Target, a TOBE domain-containing protein from Solidesulfovibrio: MPASARNAFFGQVTHVRRGTLLTEVSLRAQGGLSLASVITTESFESLLLSEGAAVTALIKPPEVLVGRENGGLHTSARNNFKGRVTSLRSDGVAVEVMGKLDGGTPMCALITAKSLTSLEIKENDEVSFFFKAVNVILSAS

Starting antibody Fv, numbered sequentially along each chain: VH: EVQLQQSGAELARPGASVKLSCKASGYTFTNDIMQWVKQRPGQGLEWIGAINLGDGRTRYIQNFKGKATLTADKSSSTAYMQLSSLASEDSAVYYCARGPGPLFPWTMGYWGQGTSVTVSS VL: DIVMTQSPASLSMAIGEKVTIRCITSTDEDVLVNWYQQKPGEPPKLLISELAGRAPGVPSRFSSSGYGTDFVFTIENMLSEDVADYYCLQELEGSLTFGGGTKLEIK

Here is the predicted structure of the unmutated complex.
Amino acid sequence: MPASARNAFFGQVTHVRRGTLLTEVSLRAQGGLSLASVITTESFESLLLSEGAAVTALIKPPEVLVGRENGGLHTSARNNFKGRVTSLRSDGVAVEVMGKLDGGTPMCALITAKSLTSLEIKENDEVSFFFKAVNVILSAS
Amino acid sequence: EVQLQQSGAELARPGASVKLSCKASGYTFTNDIMQWVKQRPGQGLEWIGAINLGDGRTRYIQNFKGKATLTADKSSSTAYMQLSSLASEDSAVYYCARGPGPLFPWTMGYWGQGTSVTVSS
Amino acid sequence: DIVMTQSPASLSMAIGEKVTIRCITSTDEDVLVNWYQQKPGEPPKLLISELAGRAPGVPSRFSSSGYGTDFVFTIENMLSEDVADYYCLQELEGSLTFGGGTKLEIK
Repeated sequence: MPASARNAFFGQVTHVRRGTLLTEVSLRAQGGLSLASVITTESFESLLLSEGAAVTALIKPPEVLVGRENGGLHTSARNNFKGRVTSLRSDGVAVEVMGKLDGGTPMCALITAKSLTSLEIKENDEVSFFFKAVNVILSAS
Repeated sequence: EVQLQQSGAELARPGASVKLSCKASGYTFTNDIMQWVKQRPGQGLEWIGAINLGDGRTRYIQNFKGKATLTADKSSSTAYMQLSSLASEDSAVYYCARGPGPLFPWTMGYWGQGTSVTVSS
Repeated sequence: DIVMTQSPASLSMAIGEKVTIRCITSTDEDVLVNWYQQKPGEPPKLLISELAGRAPGVPSRFSSSGYGTDFVFTIENMLSEDVADYYCLQELEGSLTFGGGTKLEIK
């Protein structure tokens, strides 16, 4: 069962930290969200972006992790957003966890059914959606 | 109303160069990306490259590196494309295009009317 | 290089029929796909932006969908004014590629 939604964050570039091989792009997205993306410097240069430029950040549902909010997760994931589960769709092996982040932005994670059970996630639960900056890709179209 | 006005048709000999222009009017955006597209007679659309009108940075698809050179004059809101070492396969209509607004700078929402380039011996 | 495979290359449809055009990208990364219409002698015209929706003035019978590598453009209830060439365009981090185009004609 493929995910039925994509995760897209419309925003503007707030900061760029350029390295030799990789470039970190910080953006402020709809709903007041601050995101980080790490892409190759070649890719960043191809986008012709400056600070203040409009950009869309994309993250695939399988790359999004879900955690219990009341646990103080300390991970290497730079993007961590509080949200509320709005629906769950299972095929028995995997579960699509749909949520709404603070500020109203929709979010989708694809996790195993076993993980859903272990985390005891149900509709209307408050959870964290988190993902690594290196898994975030950028588009400006 | 946003308009992109392109320069007139060009007739050139093989080996020559031509410089096409595309003037934007109506309004300007921060982070203005102007894109260029080629279409040979009876053929599909082929993306060439783009220029940031604010700072002059450029991006080209591999096939046009060395063939096309994009420049801009920010004060006149005019973008230019020079085509060098012209050959028969460069005979085409060339379009400029830009975004519909500041939120989608790479979306080609406004298009120029096209400039025909004919290369003949 | 990313390749955008557009099918069919040509299509003849009767008025009122449903038109379906597909584009498949060669990359397994997420891409954004926009759709353009071009009538003879005219520049291309944006019809649908994946993120911004239908361009102003574009009727609701035009729609698109897709996920991953497989993208579909649909015209419900074809009209004679829909006779044109149609193109998909994908973008991934500053890399842009048009599909090969679809010539749509009345049967």

All structures and outcomes described here are computed, and none has been measured.

## Step 1: VH 59

What does VH R59Y do in CDR-H2? It is predicted to weaken binding severely. VH Arg59 hydrogen-bonds to target Ser46 and lies against Ser46 and Leu48. The variant yields no reliable pose, so its contacts are unknown, though tyrosine may lack the reach and charge that suit this spot.

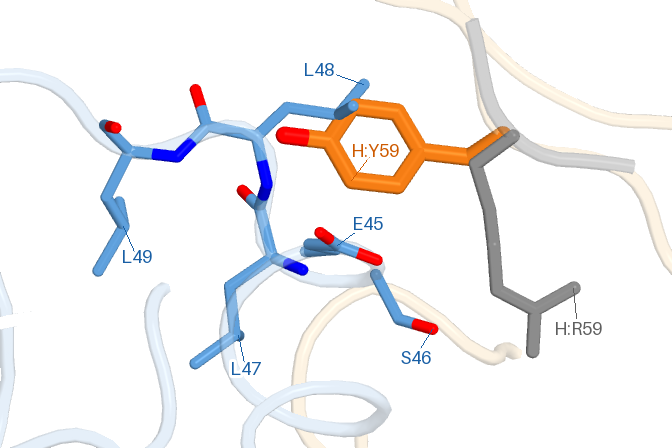
VH R59Y overlaid on the baseline pose near target Glu45 to Leu49, with the old side chain gray, the new one orange and target residues blue. These views use one predicted model apiece and draw its polar contacts as dashes; only those that persist from model to model count as bonds in the text.

## Step 2: VH 57 and VL 30

How does VH R57F fare with VL D30E? The pair underperforms badly in silico. VH Arg57 hydrogen-bonds to target Ser50 and the backbone of Leu48 and Leu49, while VL Asp30 rests against target Lys60. Phenylalanine's side chain cannot make those bonds, but the variant cannot be placed with confidence and neither substitution is tested alone.

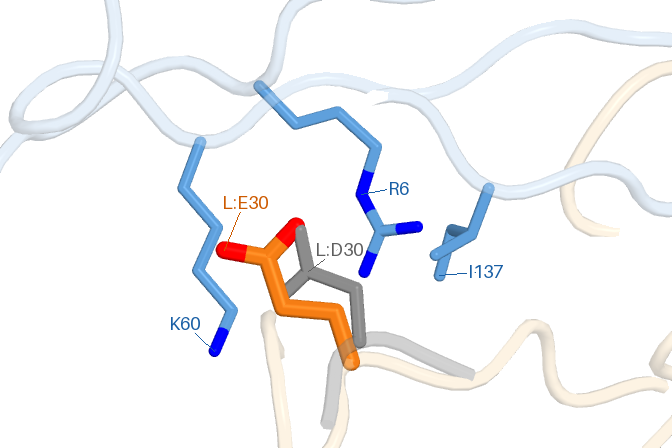
VL D30E overlaid on the baseline pose near target Arg6, Lys60 and Ile137.

## Step 3: VL 30 and 93

What happens with VL D30Y and E93Q? Predicted affinity increases, and both enter the baseline. In CDR-L1, Tyr30 extends aspartate's contact with target Lys60 to Leu58, Ile59 and Ile137. In CDR-L3, Gln93 keeps glutamate's packing and its hydrogen bonds to target Ser43 and the Leu138 backbone, although a backbone-to-backbone bond with Leu138 disappears. An aromatic ring and a neutral amide plausibly suit these largely hydrophobic surroundings, and either could be responsible.

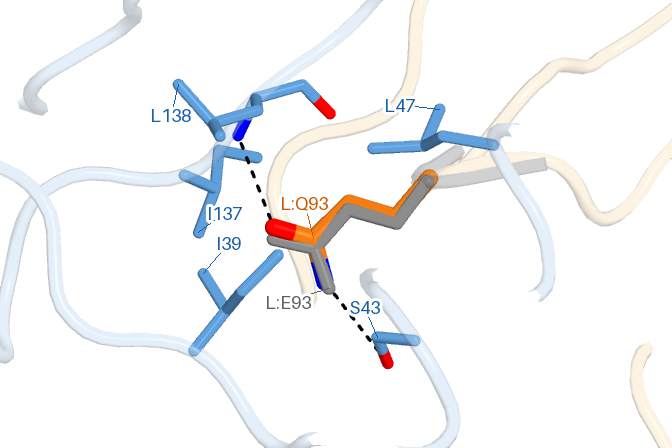
VL E93Q with target Ile39, Ser43, Leu47, Ile137 and Leu138.

## Step 4: VL 28

Does VL D28E make a difference? Predicted binding is essentially unchanged, so the baseline stays. Asp28 hydrogen-bonds to target Lys60 through its own backbone, whereas Glu28 only grazes that residue. This CDR-L1 contact seems to matter little.

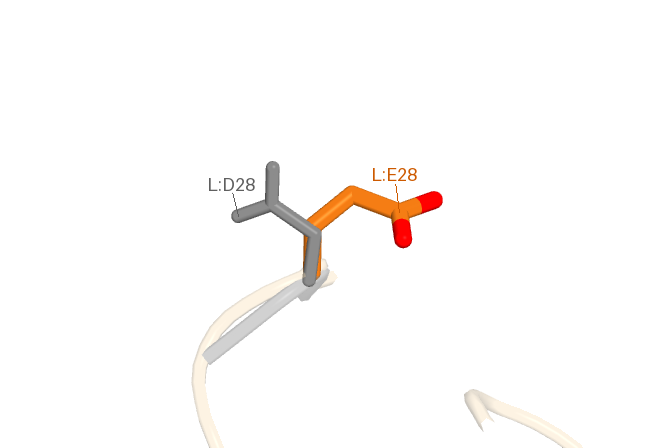
VL D28E, with no target residue close enough to draw.

## Step 5: VH 51 and 104

What comes of VH I51V with F104W? The modelled interface is about as good as before, and neither is kept. Either residue at VH 51 scarcely reaches target Leu48. In CDR-H3, Trp104 sits against target Phe10 and Ser141 just as phenylalanine does, so the larger ring finds no new partner.

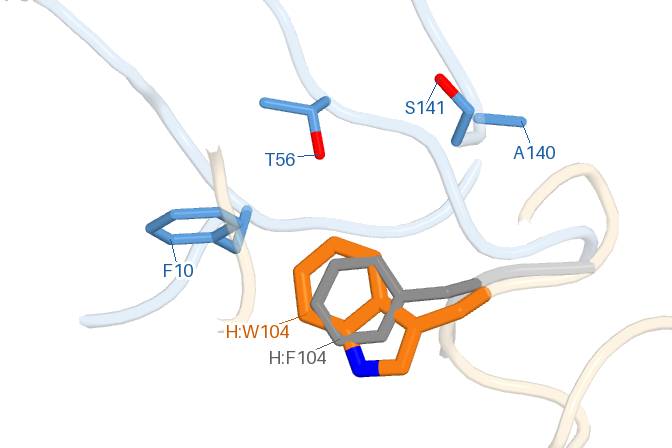
VH F104W with target Phe10, Thr56, Ala140 and Ser141.

## Step 6: VL 30 and 91

How do VL Y30H and E91A compare with the baseline? They perform similarly in silico and are set aside. His30 retains most of tyrosine's packing, giving up target Ile59 but bonding to the Lys60 backbone. Ala91 loses glutamate's hydrogen bonds to target Ser139 and Ser141 and holds Ser139 through its backbone instead. Bonds elsewhere both form and break, so gains and losses may cancel.

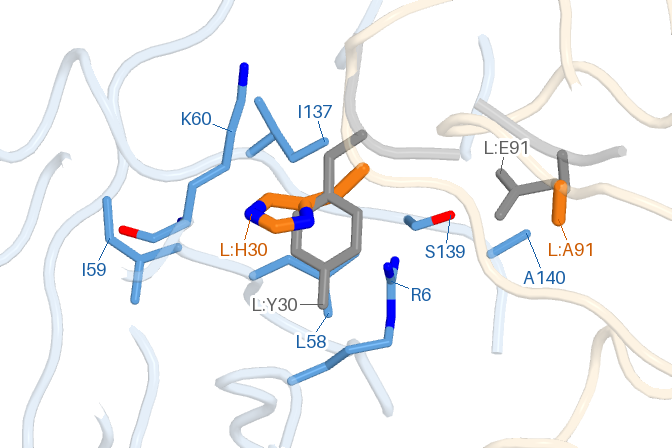
VL Y30H and E91A with target Arg6, Leu58 to Lys60, Ile137, Ser139 and Ala140.

## Step 7: VH 107 and VL 50

What about VH T107V with VL E50T? Predicted affinity holds roughly level, and the baseline stands. VH Val107 settles against target Ser141, which the similarly sized threonine only brushes. VL Glu50, salt-bridged to target Arg6 in the starting design, hardly reaches it in the baseline, so little seems lost when Thr50 makes no lasting contact.

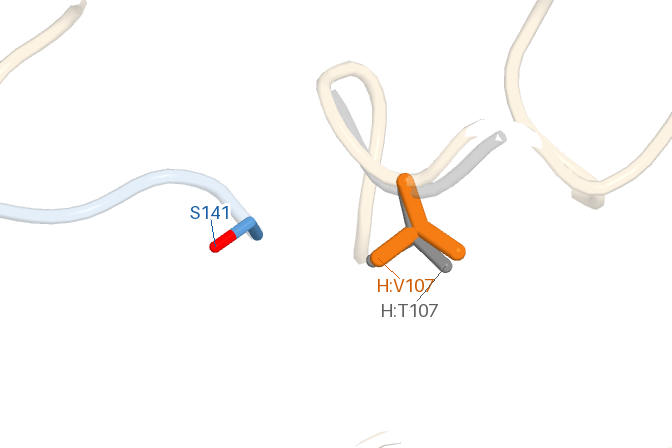
VH T107V beside target Ser141.

## Step 8: VL 50

What does VL E50D do in CDR-L2? It is predicted to strengthen binding and joins the baseline. Asp50 packs against target Arg6 and forms a salt bridge, where glutamate's contact is marginal. VL Tyr30 and the VL Val31 backbone also bond to Arg6, although VL Gln93 loses target Ile39 and Ser43. Since threonine brings no gain in step 7, the benefit probably comes from a negative charge held at the right distance.

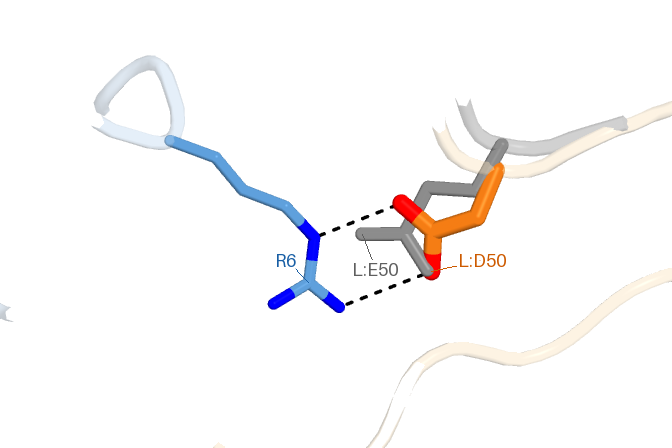
VL E50D beside target Arg6.

## Step 9: VH 59 and 105

How does VH R59Y fare alongside VH P105W? The modelled interface deteriorates, and both are dropped. Tyr59 lies against target Ser46 and Leu48 without arginine's hydrogen bond to Ser46. Trp105 packs against target Ala54 and Ala140, which proline only skims, and bonds to the Ala140 backbone. However, neighbouring VH Trp106 loses its bonds to the backbone of target Leu47 and Ala140. Step 1 makes Tyr59 a suspect, but replacing proline may also disturb CDR-H3.

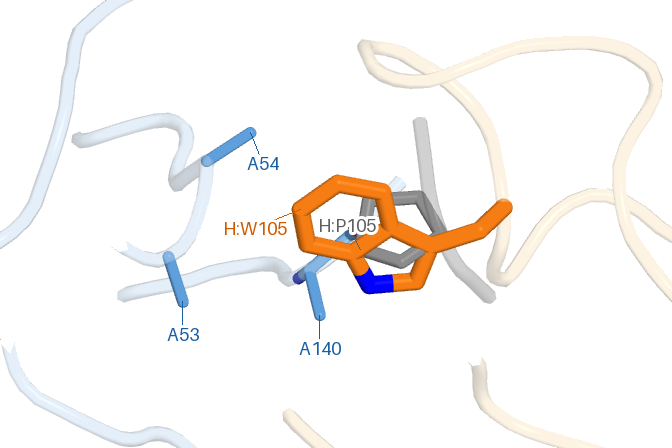
VH P105W with target Ala53, Ala54 and Ala140.

## Step 10: VH 52

What follows from VH N52L in CDR-H2? Predicted binding hardly moves, and asparagine stays. Leu52 keeps the packing against target Leu48 but cannot reproduce the hydrogen bond to its backbone. That bond appears dispensable, or hydrophobic contact makes up for it.

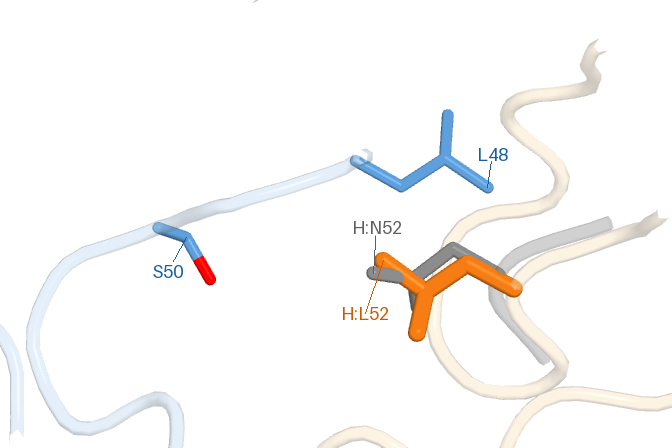
VH N52L with target Leu48 and Ser50.

## Step 11: VH 31

What is the effect of VH N31Y in CDR-H1? It outperforms the baseline in silico and is carried forward. Asparagine touches only target Ala53. Tyrosine also covers Leu48, Leu49, Ser50 and Ala140 and hydrogen-bonds to the Leu47 backbone. The VH Thr30 backbone gains a bond to target Ser50, and VL Gln93 recovers target Ile39 and Ser43. A broad ring with a polar tip seems to suit this mix of nonpolar side chains and exposed backbone.

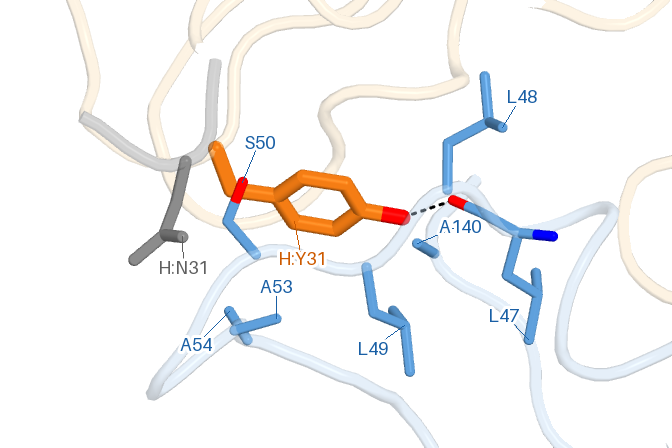
VH N31Y with target Leu47 to Ser50, Ala53, Ala54 and Ala140.

## Step 12: VH 107

How does VH T107W fare in CDR-H3? Predicted affinity decreases sharply, so threonine remains. Threonine lightly touches target Ala140 and Ser141, and tryptophan only grazes Ser141. These contacts do not explain so large a drop. Given that valine is tolerated in step 7, the position may lack room for a bulky ring.

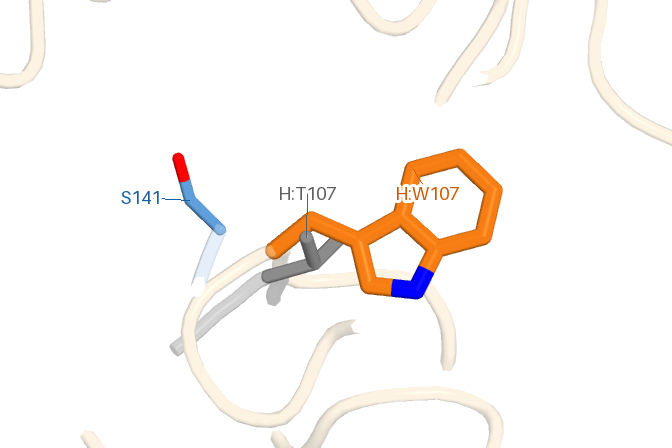
VH T107W beside target Ser141.

## Step 13: VH 52 and VL 32

What do VH N52Q and VL L32F do together? They are predicted to diminish binding greatly and are discarded. VH Gln52 still touches target Leu48 but loses asparagine's bonds to its backbone and to Ser50, and VH Thr30 and Tyr31 also let go of Ser50. VL Phe32 keeps leucine's contact with target Leu58 but trades Arg6 for Ser139. Leucine is tolerated at VH 52 without such bonds, so glutamine's length or phenylalanine's bulk may be the problem.

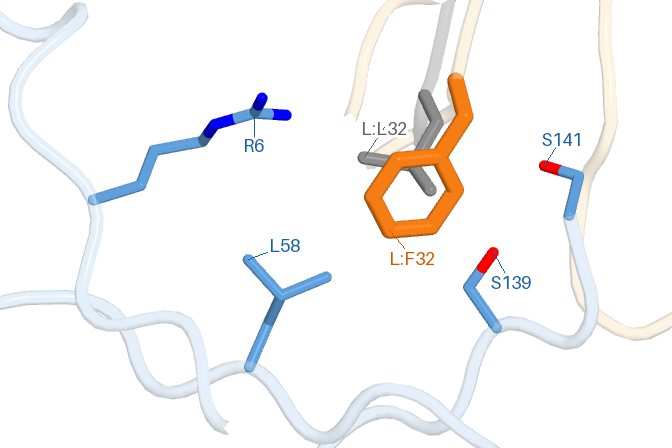
VL L32F with target Arg6, Leu58, Ser139 and Ser141.

## Step 14: VL 30 and 91

What results from VL Y30L with E91Y? The modelled interface deteriorates markedly, and the baseline is retained. Leu30 keeps most of tyrosine's contacts but misses target Ile137. Tyr91 loses glutamate's bonds to target Ser139 and Ser141 and makes only glancing contact, while VH Tyr31 and Pro105 slip off target Ala140. Alanine at VL 91 is tolerated in step 6, which points to crowding by tyrosine, though losing the ring at VL 30 could contribute.

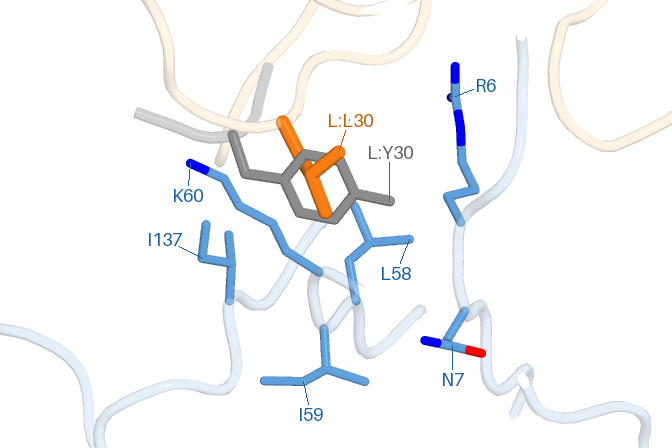
VL Y30L with target Arg6, Asn7, Leu58 to Lys60 and Ile137.

## Step 15: VH 106 and VL 92

How does VH W106R perform with VL L92F? The pair is predicted to boost binding and becomes the baseline. In CDR-H3, Arg106 gives up tryptophan's packing against target Leu47 and Leu48, keeps the bonds to the Leu47 and Ala140 backbone, and adds one to the Ser46 backbone. Its positive charge may suit the carbonyls at the end of this helix. In CDR-L3, Phe92 rests against target Ile137, which leucine hardly reaches. VH Arg59 also gains a salt bridge to target Glu45. The credit cannot be divided between the substitutions.

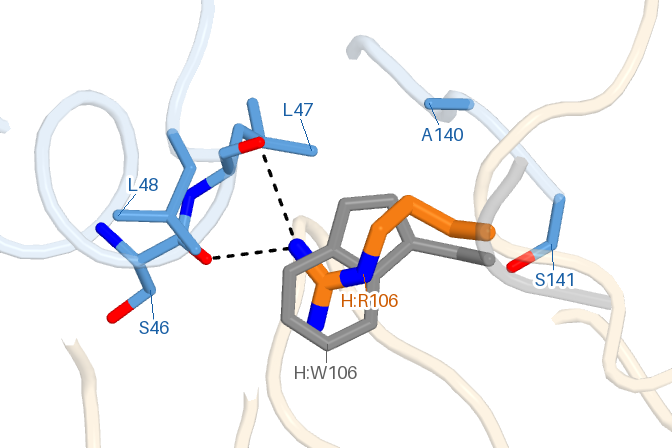
VH W106R with target Ser46 to Leu48, Ala140 and Ser141.

## The resulting design

The best design overall is that of step 15: VH: EVQLQQSGAELARPGASVKLSCKASGYTFTYDIMQWVKQRPGQGLEWIGAINLGDGRTRYIQNFKGKATLTADKSSSTAYMQLSSLASEDSAVYYCARGPGPLFPRTMGYWGQGTSVTVSS VL: DIVMTQSPASLSMAIGEKVTIRCITSTDEYVLVNWYQQKPGEPPKLLISDLAGRAPGVPSRFSSSGYGTDFVFTIENMLSEDVADYYCLQEFQGSLTFGGGTKLEIK

It carries VH N31Y and W106R with VL D30Y, E50D, L92F and E93Q. It far outperforms the starting design in silico, and its interface is modelled with confidence.

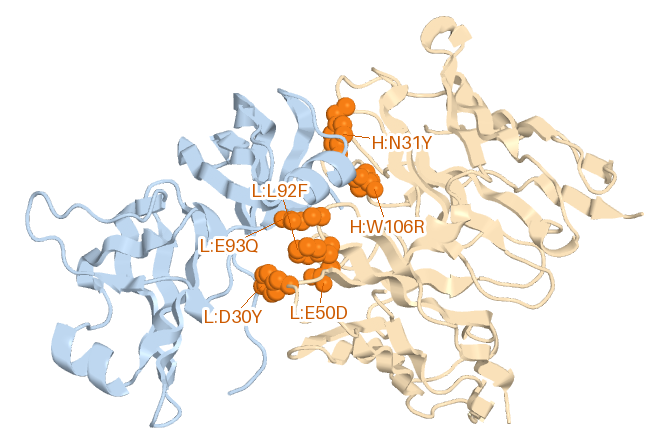
The final complex, with the target pale blue, the binder pale orange and side chains that differ from the start as orange spheres.

## What this target wants

Along the target's helix and following loop, from Glu42 to Ser50, the predictions favor long, positively charged hydrogen-bond donors. VH Arg59 pairs with Glu42 and Glu45, while VH Arg57 and Arg106 bond to exposed backbone. Tyrosine is favored at nearby VH 31, although it retains only its Ala53 contact in the final model.

Around target Arg6, Leu58 and Ile137, they favor a short acid at VL 50 and aromatic rings at VL 30 and probably VL 92. Glutamine at VL 93 fits beside target Ser43 and Leu138, and VH Phe104 covers target Phe10.

The predictions argue against tyrosine at VH 59 and tryptophan at VH 107. With less certainty, since these come only in pairs, they also disfavor replacing VH Arg57 with phenylalanine or enlarging VL Leu32 and Glu91 to aromatic residues.